The surface that this nanobody covered on its target, an OmpA-like domain-containing protein from Pseudomonadota, was largely nonpolar, made up of one face of a helix, the loop after it and the neighboring strands. Every structure and binding outcome described here came from computational prediction, not experiment.

Target sequence: MNKLKIVGHTDDVGNPEYNQKLSEERAQSVANLFLTHGFKKENIYVIGRGSTQPYVPNTTNENRAINRRVAIVIIP

Starting nanobody: QVQLVESGGGSVQAGGSLRLSCAASGYTFNILSMAWFRQAPGKGDERVAVILLIIGKTNYADSVKGRFTISQDNAKNTVYLQMNSLKPEDTALYYCASKRFDASTGFNSNWGQGTQVTVSS

The two are predicted to dock like this:
Amino acid sequence: MNKLKIVGHTDDVGNPEYNQKLSEERAQSVANLFLTHGFKKENIYVIGRGSTQPYVPNTTNENRAINRRVAIVIIP
Amino acid sequence: QVQLVESGGGSVQAGGSLRLSCAASGYTFNILSMAWFRQAPGKGDERVAVILLIIGKTNYADSVKGRFTISQDNAKNTVYLQMNSLKPEDTALYYCASKRFDASTGFNSNWGQGTQVTVSS
Repeated sequence: MNKLKIVGHTDDVGNPEYNQKLSEERAQSVANLFLTHGFKKENIYVIGRGSTQPYVPNTTNENRAINRRVAIVIIP
Repeated sequence: QVQLVESGGGSVQAGGSLRLSCAASGYTFNILSMAWFRQAPGKGDERVAVILLIIGKTNYADSVKGRFTISQDNAKNTVYLQMNSLKPEDTALYYCASKRFDASTGFNSNWGQGTQVTVSS
């Protein structure tokens, strides 16, 4: 049975503790969609990474917008 | 912007079949689910089928279970609704919707214009 890893991210604006919580909340929001459609809770991993894993450098407003994201990974 | 275009509607006698298509175009990244709704005159909208595109999981309204099947072609950003054993009460405007998650704004939905299905007895 496939499992899902749902990872939330922020840009570097704000303090790390706030960004960690925000990233977790973003990931949980996406997870809730899967849960309401019958996906099992034990098969979903929700992870917040705050600003610690930028996809691109936080040097422009455009790049910061890219870093504000949720990634979904299918784990076989 | 995501644009959704439905096709395949028409008139059919009770007991017949139709296959609807919903093609998504434009900004289709991160679409998480697609659904078929229907609206009969004077009635509210009913979600008849939904598919989670990443894993292909489906759900159906009780009124269509066993008769309708939603499926996907990810290569073409298209979902289908196969409608079998049609009844006059299935007469409605059928339209599709997409749901996408944007980290800045949350969930976003887009809606098609719809395709008419008419089932005569």

Residues were numbered sequentially along each chain, without an antibody scheme. At the outset, CDR3 lay against the target's Arg26, Ser29, Val30, Leu33, Arg68 and Val70, with CDR1 also touching Leu33. CDR2 covered the target's Phe34, His37, Phe39, Ile72 and Ile74. Each variant carried substitutions in the best nanobody so far, the incumbent, and was compared with it.

The predicted affinity conferred by Thr58Pro + Phe107Ile exceeded that of the starting design, and the variant became the incumbent. In CDR3, Phe107 had rested on the target's Ser29 and Leu33, whereas isoleucine met Ser29 and Val30, and the binder's Lys99 now reached Leu33. A compact branched chain may have fitted the helix better than a ring. Position 58 in CDR2 made no lasting contact, but its contribution could not be excluded.

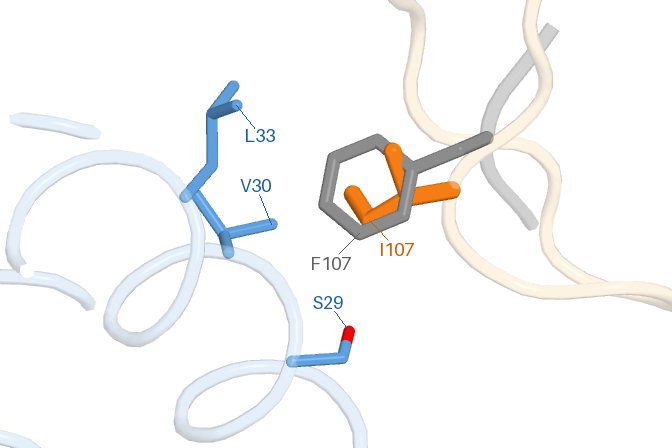
Phe107Ile beside target Ser29, Val30 and Leu33, with the old side chain gray, the new one orange and target residues blue. Throughout, dashed lines are the polar contacts of just the one model drawn; the text follows the consensus of the predictions, so the two can differ.

Lys99His, in CDR3, was a predicted gain for binding and was carried forward. Histidine kept the lysine's contact with target Leu33 and added target His37, plausibly because a flat ring offered a firmer packing surface than a flexible, charged chain. Hydrogen bonds also appeared from binder Ser33 to target His37 and from binder Arg47 to the backbone of target Thr36.

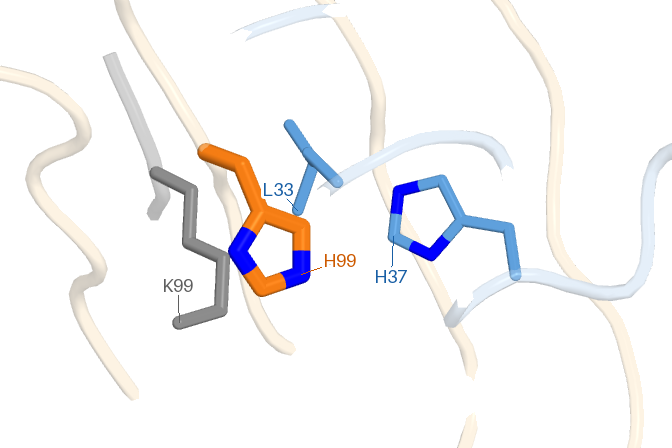
Lys99His with target Leu33 and His37.

For Leu32Val + Phe101Leu + Ile107Tyr, predicted binding fell sharply, and no reliable complex emerged. Leu32 in CDR1 and Ile107 had shared the target's Val30 and Leu33, while Phe101 in CDR3 had spanned target Arg26, Val30, Arg69 and Val70. Shrinking two side chains while enlarging another may have spoiled the fit to the helix.

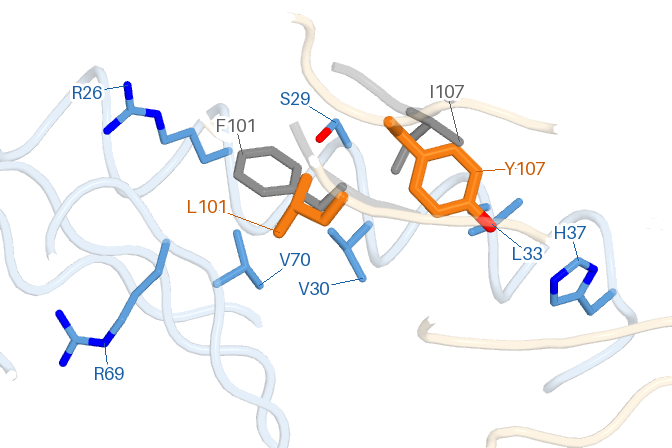
Phe101Leu and Ile107Tyr, laid onto the earlier pose, near target Arg26, Val30, Leu33 and Val70.

With Phe29Pro + Lys57Phe + His99Lys, modelled affinity roughly equaled that of the incumbent, which stayed. In CDR2, Phe57 added target Gly38 to the lysine's contact with target Phe39, while restoring Lys99 gave up the packing on target His37. A gain and a loss may have canceled. Position 29 in CDR1 had no steady contact in either form.

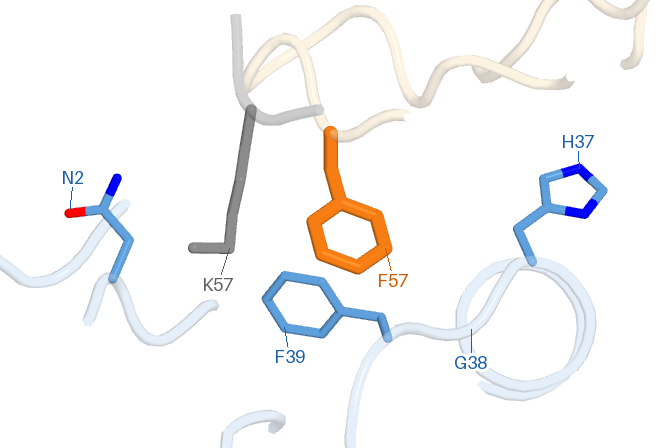
Lys57Phe near target Asn2, His37, Gly38 and Phe39.

Lys57Arg + Ile107Val amounted to a large predicted loss, leaving no credible binding arrangement. Valine offered less reach than Ile107 toward the target's Ser29, Val30 and Leu33, and arginine put a broader charged group where Lys57 had lain on target Phe39. Either could have been responsible.

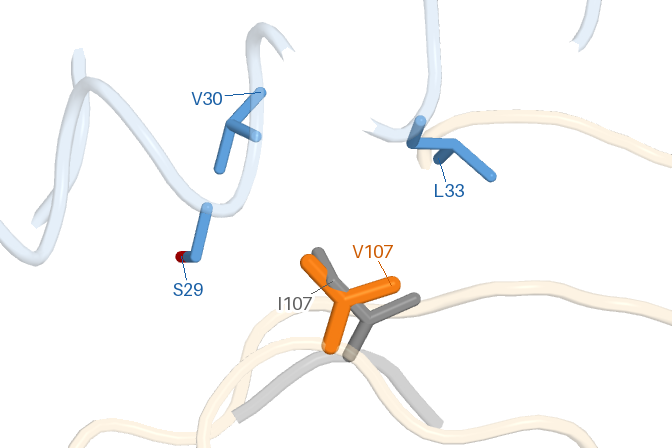
Ile107Val against target Ser29, Val30 and Leu33.

Val50Tyr, in CDR2, sent predicted binding steeply down. Tyrosine packed on target His37, as valine had, and even hydrogen-bonded to its backbone. However, the hydrogen bonds from binder Ser33 and Arg47 vanished, as did the contact of binder Lys57 with target Phe39. The large ring apparently disturbed its neighbors at a cost that its own bond could not repay.

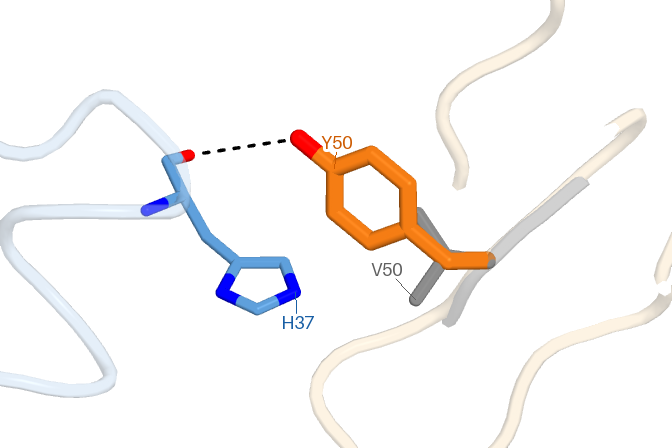
Val50Tyr at target His37, with the old binder laid onto the new pose.

The affinity predicted for Leu52Trp + His99Asn + Phe101Gln trailed the incumbent's by a wide margin, and the complex could not be placed with confidence. Leu52 in CDR2 had lain against the target's Phe34 and Phe39, where tryptophan may have been too large. The two amides also replaced rings that had covered target Leu33, His37, Val30 and Val70, probably a poor exchange on so nonpolar a surface.

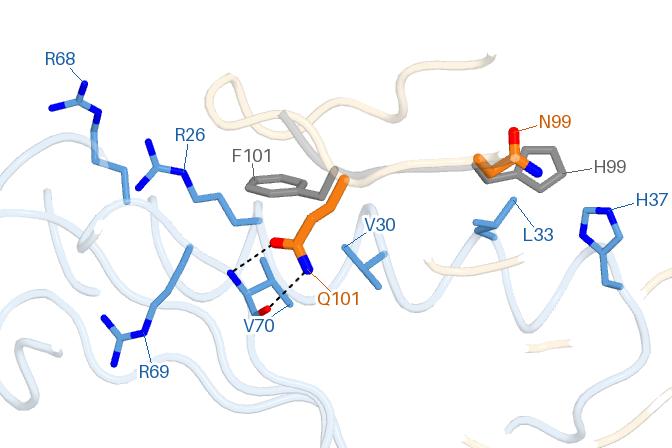
Phe101Gln and His99Asn near target Arg26, Val30, Leu33, His37 and Val70.

Asn30Gly + Lys57Ile counted as a gain in the predictions and supplied the next incumbent. Lysine had touched only target Phe39, but isoleucine also reached target Asn2 and Ile74, suggesting that an uncharged, branched chain suited the junction of loop and strand. Position 30 in CDR1 made no steady contact, though the effect of glycine was not tested separately.

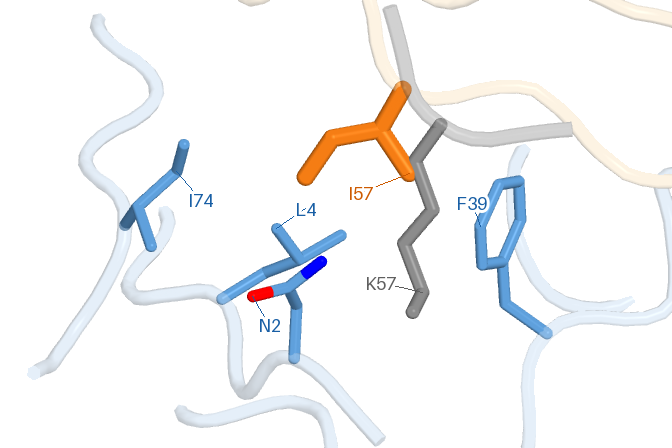
Lys57Ile among target Asn2, Leu4, Phe39 and Ile74.

For Leu32Val + Ile55Trp + Ala103Gln, the computed verdict was a steep decline, with no dependable model of the complex. Ile55 in CDR2 had touched target Ile74 and Ala103 in CDR3 target Arg68, and either site may have lacked room for a larger residue. Valine at 32 also shortened the side chain facing target Val30.

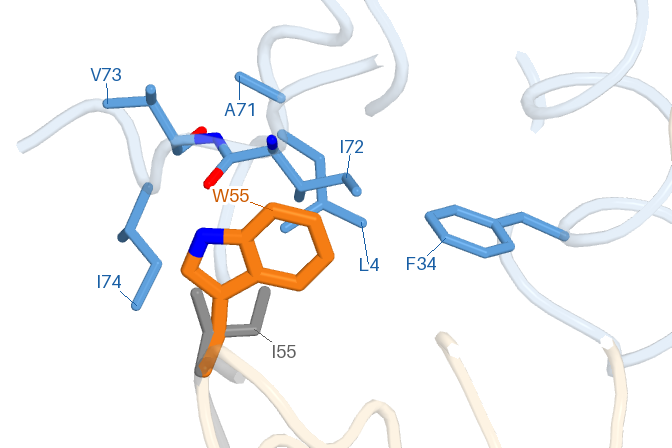
Ile55Trp, laid onto the earlier pose, near target Leu4, Phe34, Ile72 and Ile74.

Leu32Gln + Ser33Lys + Pro58Tyr + Asn59Lys conferred a predicted affinity far below the incumbent's, and no convincing complex formed. Binder Ser33 and Asn59, the latter in CDR2, had hydrogen-bonded to target His37, and long, charged lysines may not have fitted there. Glutamine brought polarity against target Val30, and tyrosine added bulk where Pro58 had only grazed target Phe39. The damage could not be apportioned.

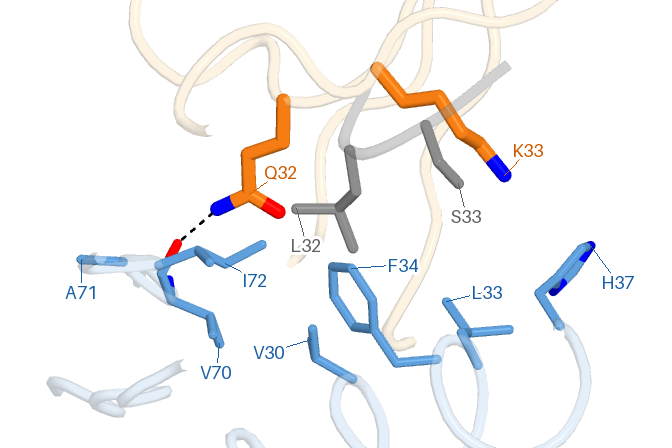
Leu32Gln and Ser33Lys near target Val30, Leu33, Phe34 and His37.

Leu53Pro + Ile55Val + Asn108Thr made little difference to predicted binding and was set aside. Valine extended the isoleucine's contact with target Ile74 to Ile72 and Val73, but binder His99 lost its packing on target His37. Positions 53 in CDR2 and 108 in CDR3 had no sustained contact before or after.

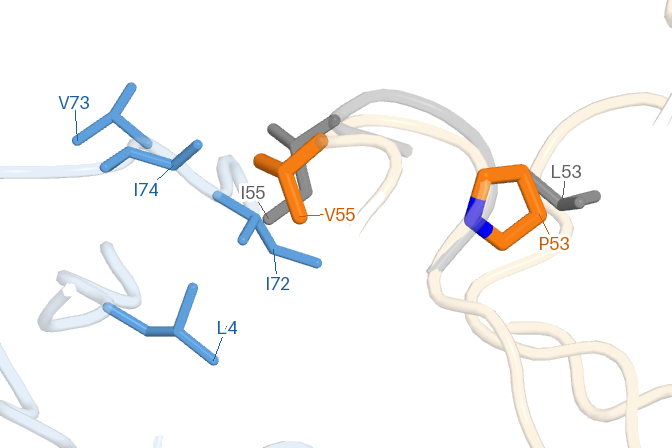
Ile55Val and Leu53Pro near target Leu4, Ile72, Val73 and Ile74.

With Leu52Tyr + Ile55Phe + Ile107Met, predicted binding dropped heavily and the binder's position became uncertain. Aromatic rings replaced aliphatic chains that had met the target's Phe34, Phe39 and Ile74, possibly crowding that patch. Methionine also removed the branching of Ile107, which had sat against the target helix.

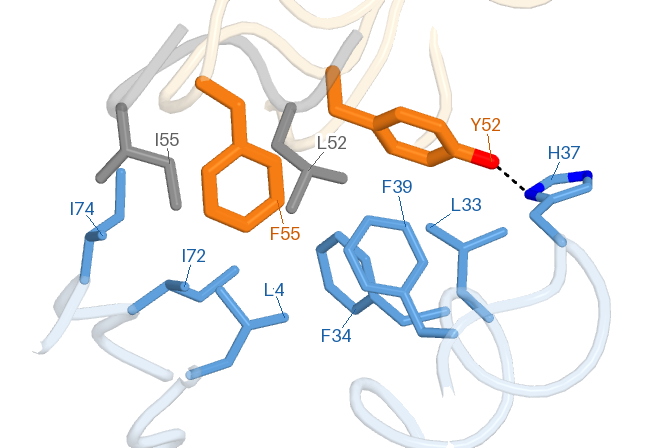
Leu52Tyr and Ile55Phe near target Leu4, Phe34, Phe39, Ile72 and Ile74.

The computed affinity of Ile55Val + Thr105Arg about matched that of the incumbent, which was retained. Valine again added target Ile72 to the contact with Ile74, while position 105 in CDR3 never settled on the target. The smaller residue at 55 seemed tolerated, without evident advantage.

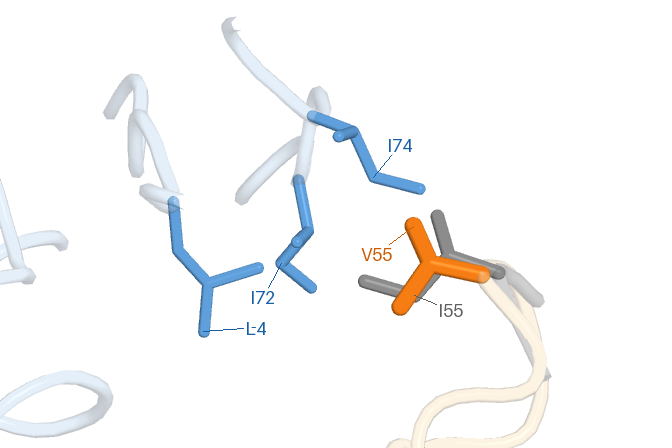
Ile55Val with target Leu4, Ile72 and Ile74.

Met34Arg + Ile55Val + Ser104Asp represented a predicted gain and took over as incumbent. Val55 touched target Ile72 and Ile74, and binder Leu32 regained target Leu33. Neither position 34 in CDR1 nor 104 in CDR3 made steady contact, before or after. Since valine had given similar packing without benefit in earlier variants, the contacts left this improvement unexplained.

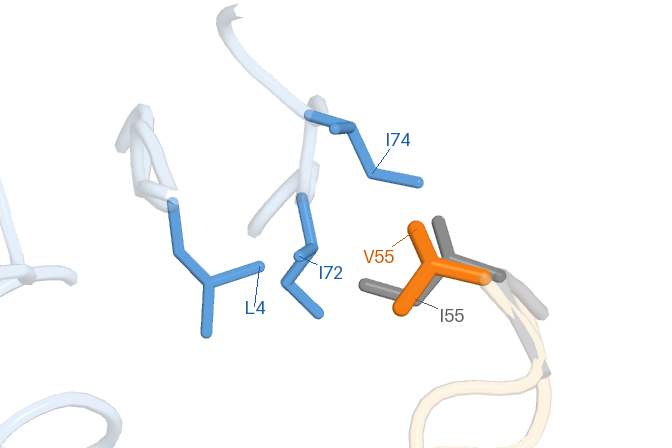
Ile55Val beside target Leu4, Ile72 and Ile74.

Ser109Thr, in CDR3, left predicted binding essentially level and was not kept. Neither residue engaged the target, so the added methyl group presumably had little to act on. Elsewhere, binder Leu52 picked up target Leu4 and binder Asn59 target Gly38, while binder Ile57 lost target Asn2.

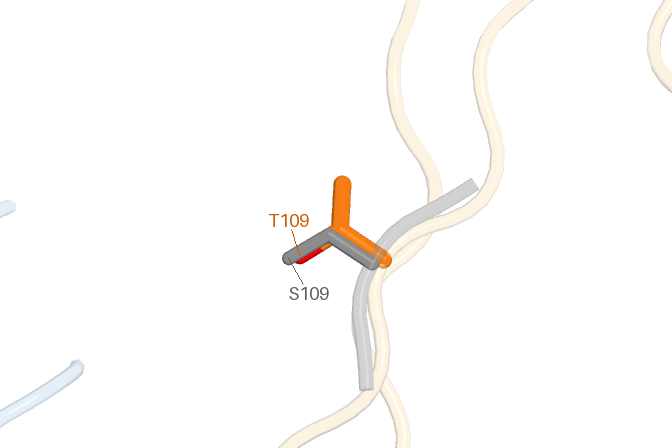
Ser109Thr, with no target residue close enough to be drawn.

The predicted affinity conferred by Phe29Pro + Ser33Ala + Thr105Arg + Asn108Thr surpassed the incumbent's, and all four were adopted. Proline gave up a contact that binder Phe29 had by then made with target Ile66, alanine forfeited the serine's hydrogen bond to target His37, and positions 105 and 108 still had no stable contact. Meanwhile, the binder's framework Phe37 met target His37, its Val50 reached target Phe39, and its Leu52 touched target Leu4. Closer packing may have outweighed the lost bond, although no substitution could be credited alone.

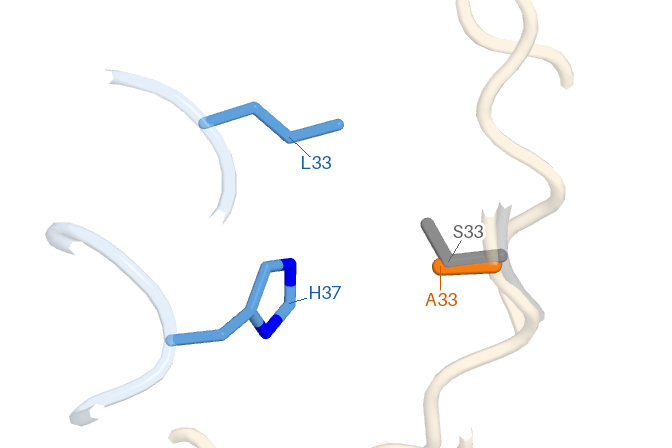
Ser33Ala near target Leu33 and His37.

This last variant was the best overall, with a confidently modelled interface and predicted binding far better than at the start.

Final nanobody: QVQLVESGGGSVQAGGSLRLSCAASGYTPGILARAWFRQAPGKGDERVAVILLIVGIPNYADSVKGRFTISQDNAKNTVYLQMNSLKPEDTALYYCASHRFDADRGITSNWGQGTQVTVSS

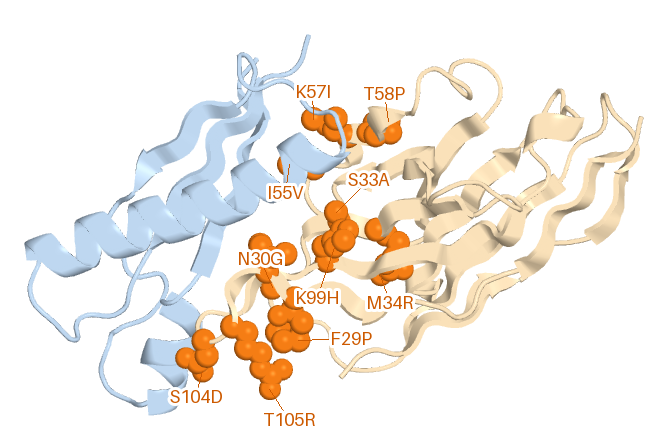
The whole final complex, with the target pale blue, the binder pale orange and the side chains that differ from the start as orange spheres.

Taken together, the predictions favored nonpolar side chains of moderate size over most of this surface. Binder Leu32 and Ile107 covered the helix at target Val30 and Leu33, with the ring of binder Phe101 alongside on target Arg26, Arg69 and Val70, and the small Ala103 at target Arg68. Aliphatic residues at binder positions 50, 52, 55 and 57 covered the patch formed by target Leu4, Phe34, Phe39, Ile72 and Ile74. Polar recognition centered on target His37, where binder His99 both packed and hydrogen-bonded, while binder Arg47 and Asn59 bonded to the target backbone from Thr36 to Gly38. Binder position 33 accepted a small residue with or without a hydroxyl.

The clearest thing to avoid was tyrosine at binder position 50. The predictions also disfavored aromatic bulk at 52 and 55, smaller or polar residues at 32 and 101, lysine at 33 and 59, and tyrosine, valine or methionine at 107, although these were seen only in combination with other substitutions.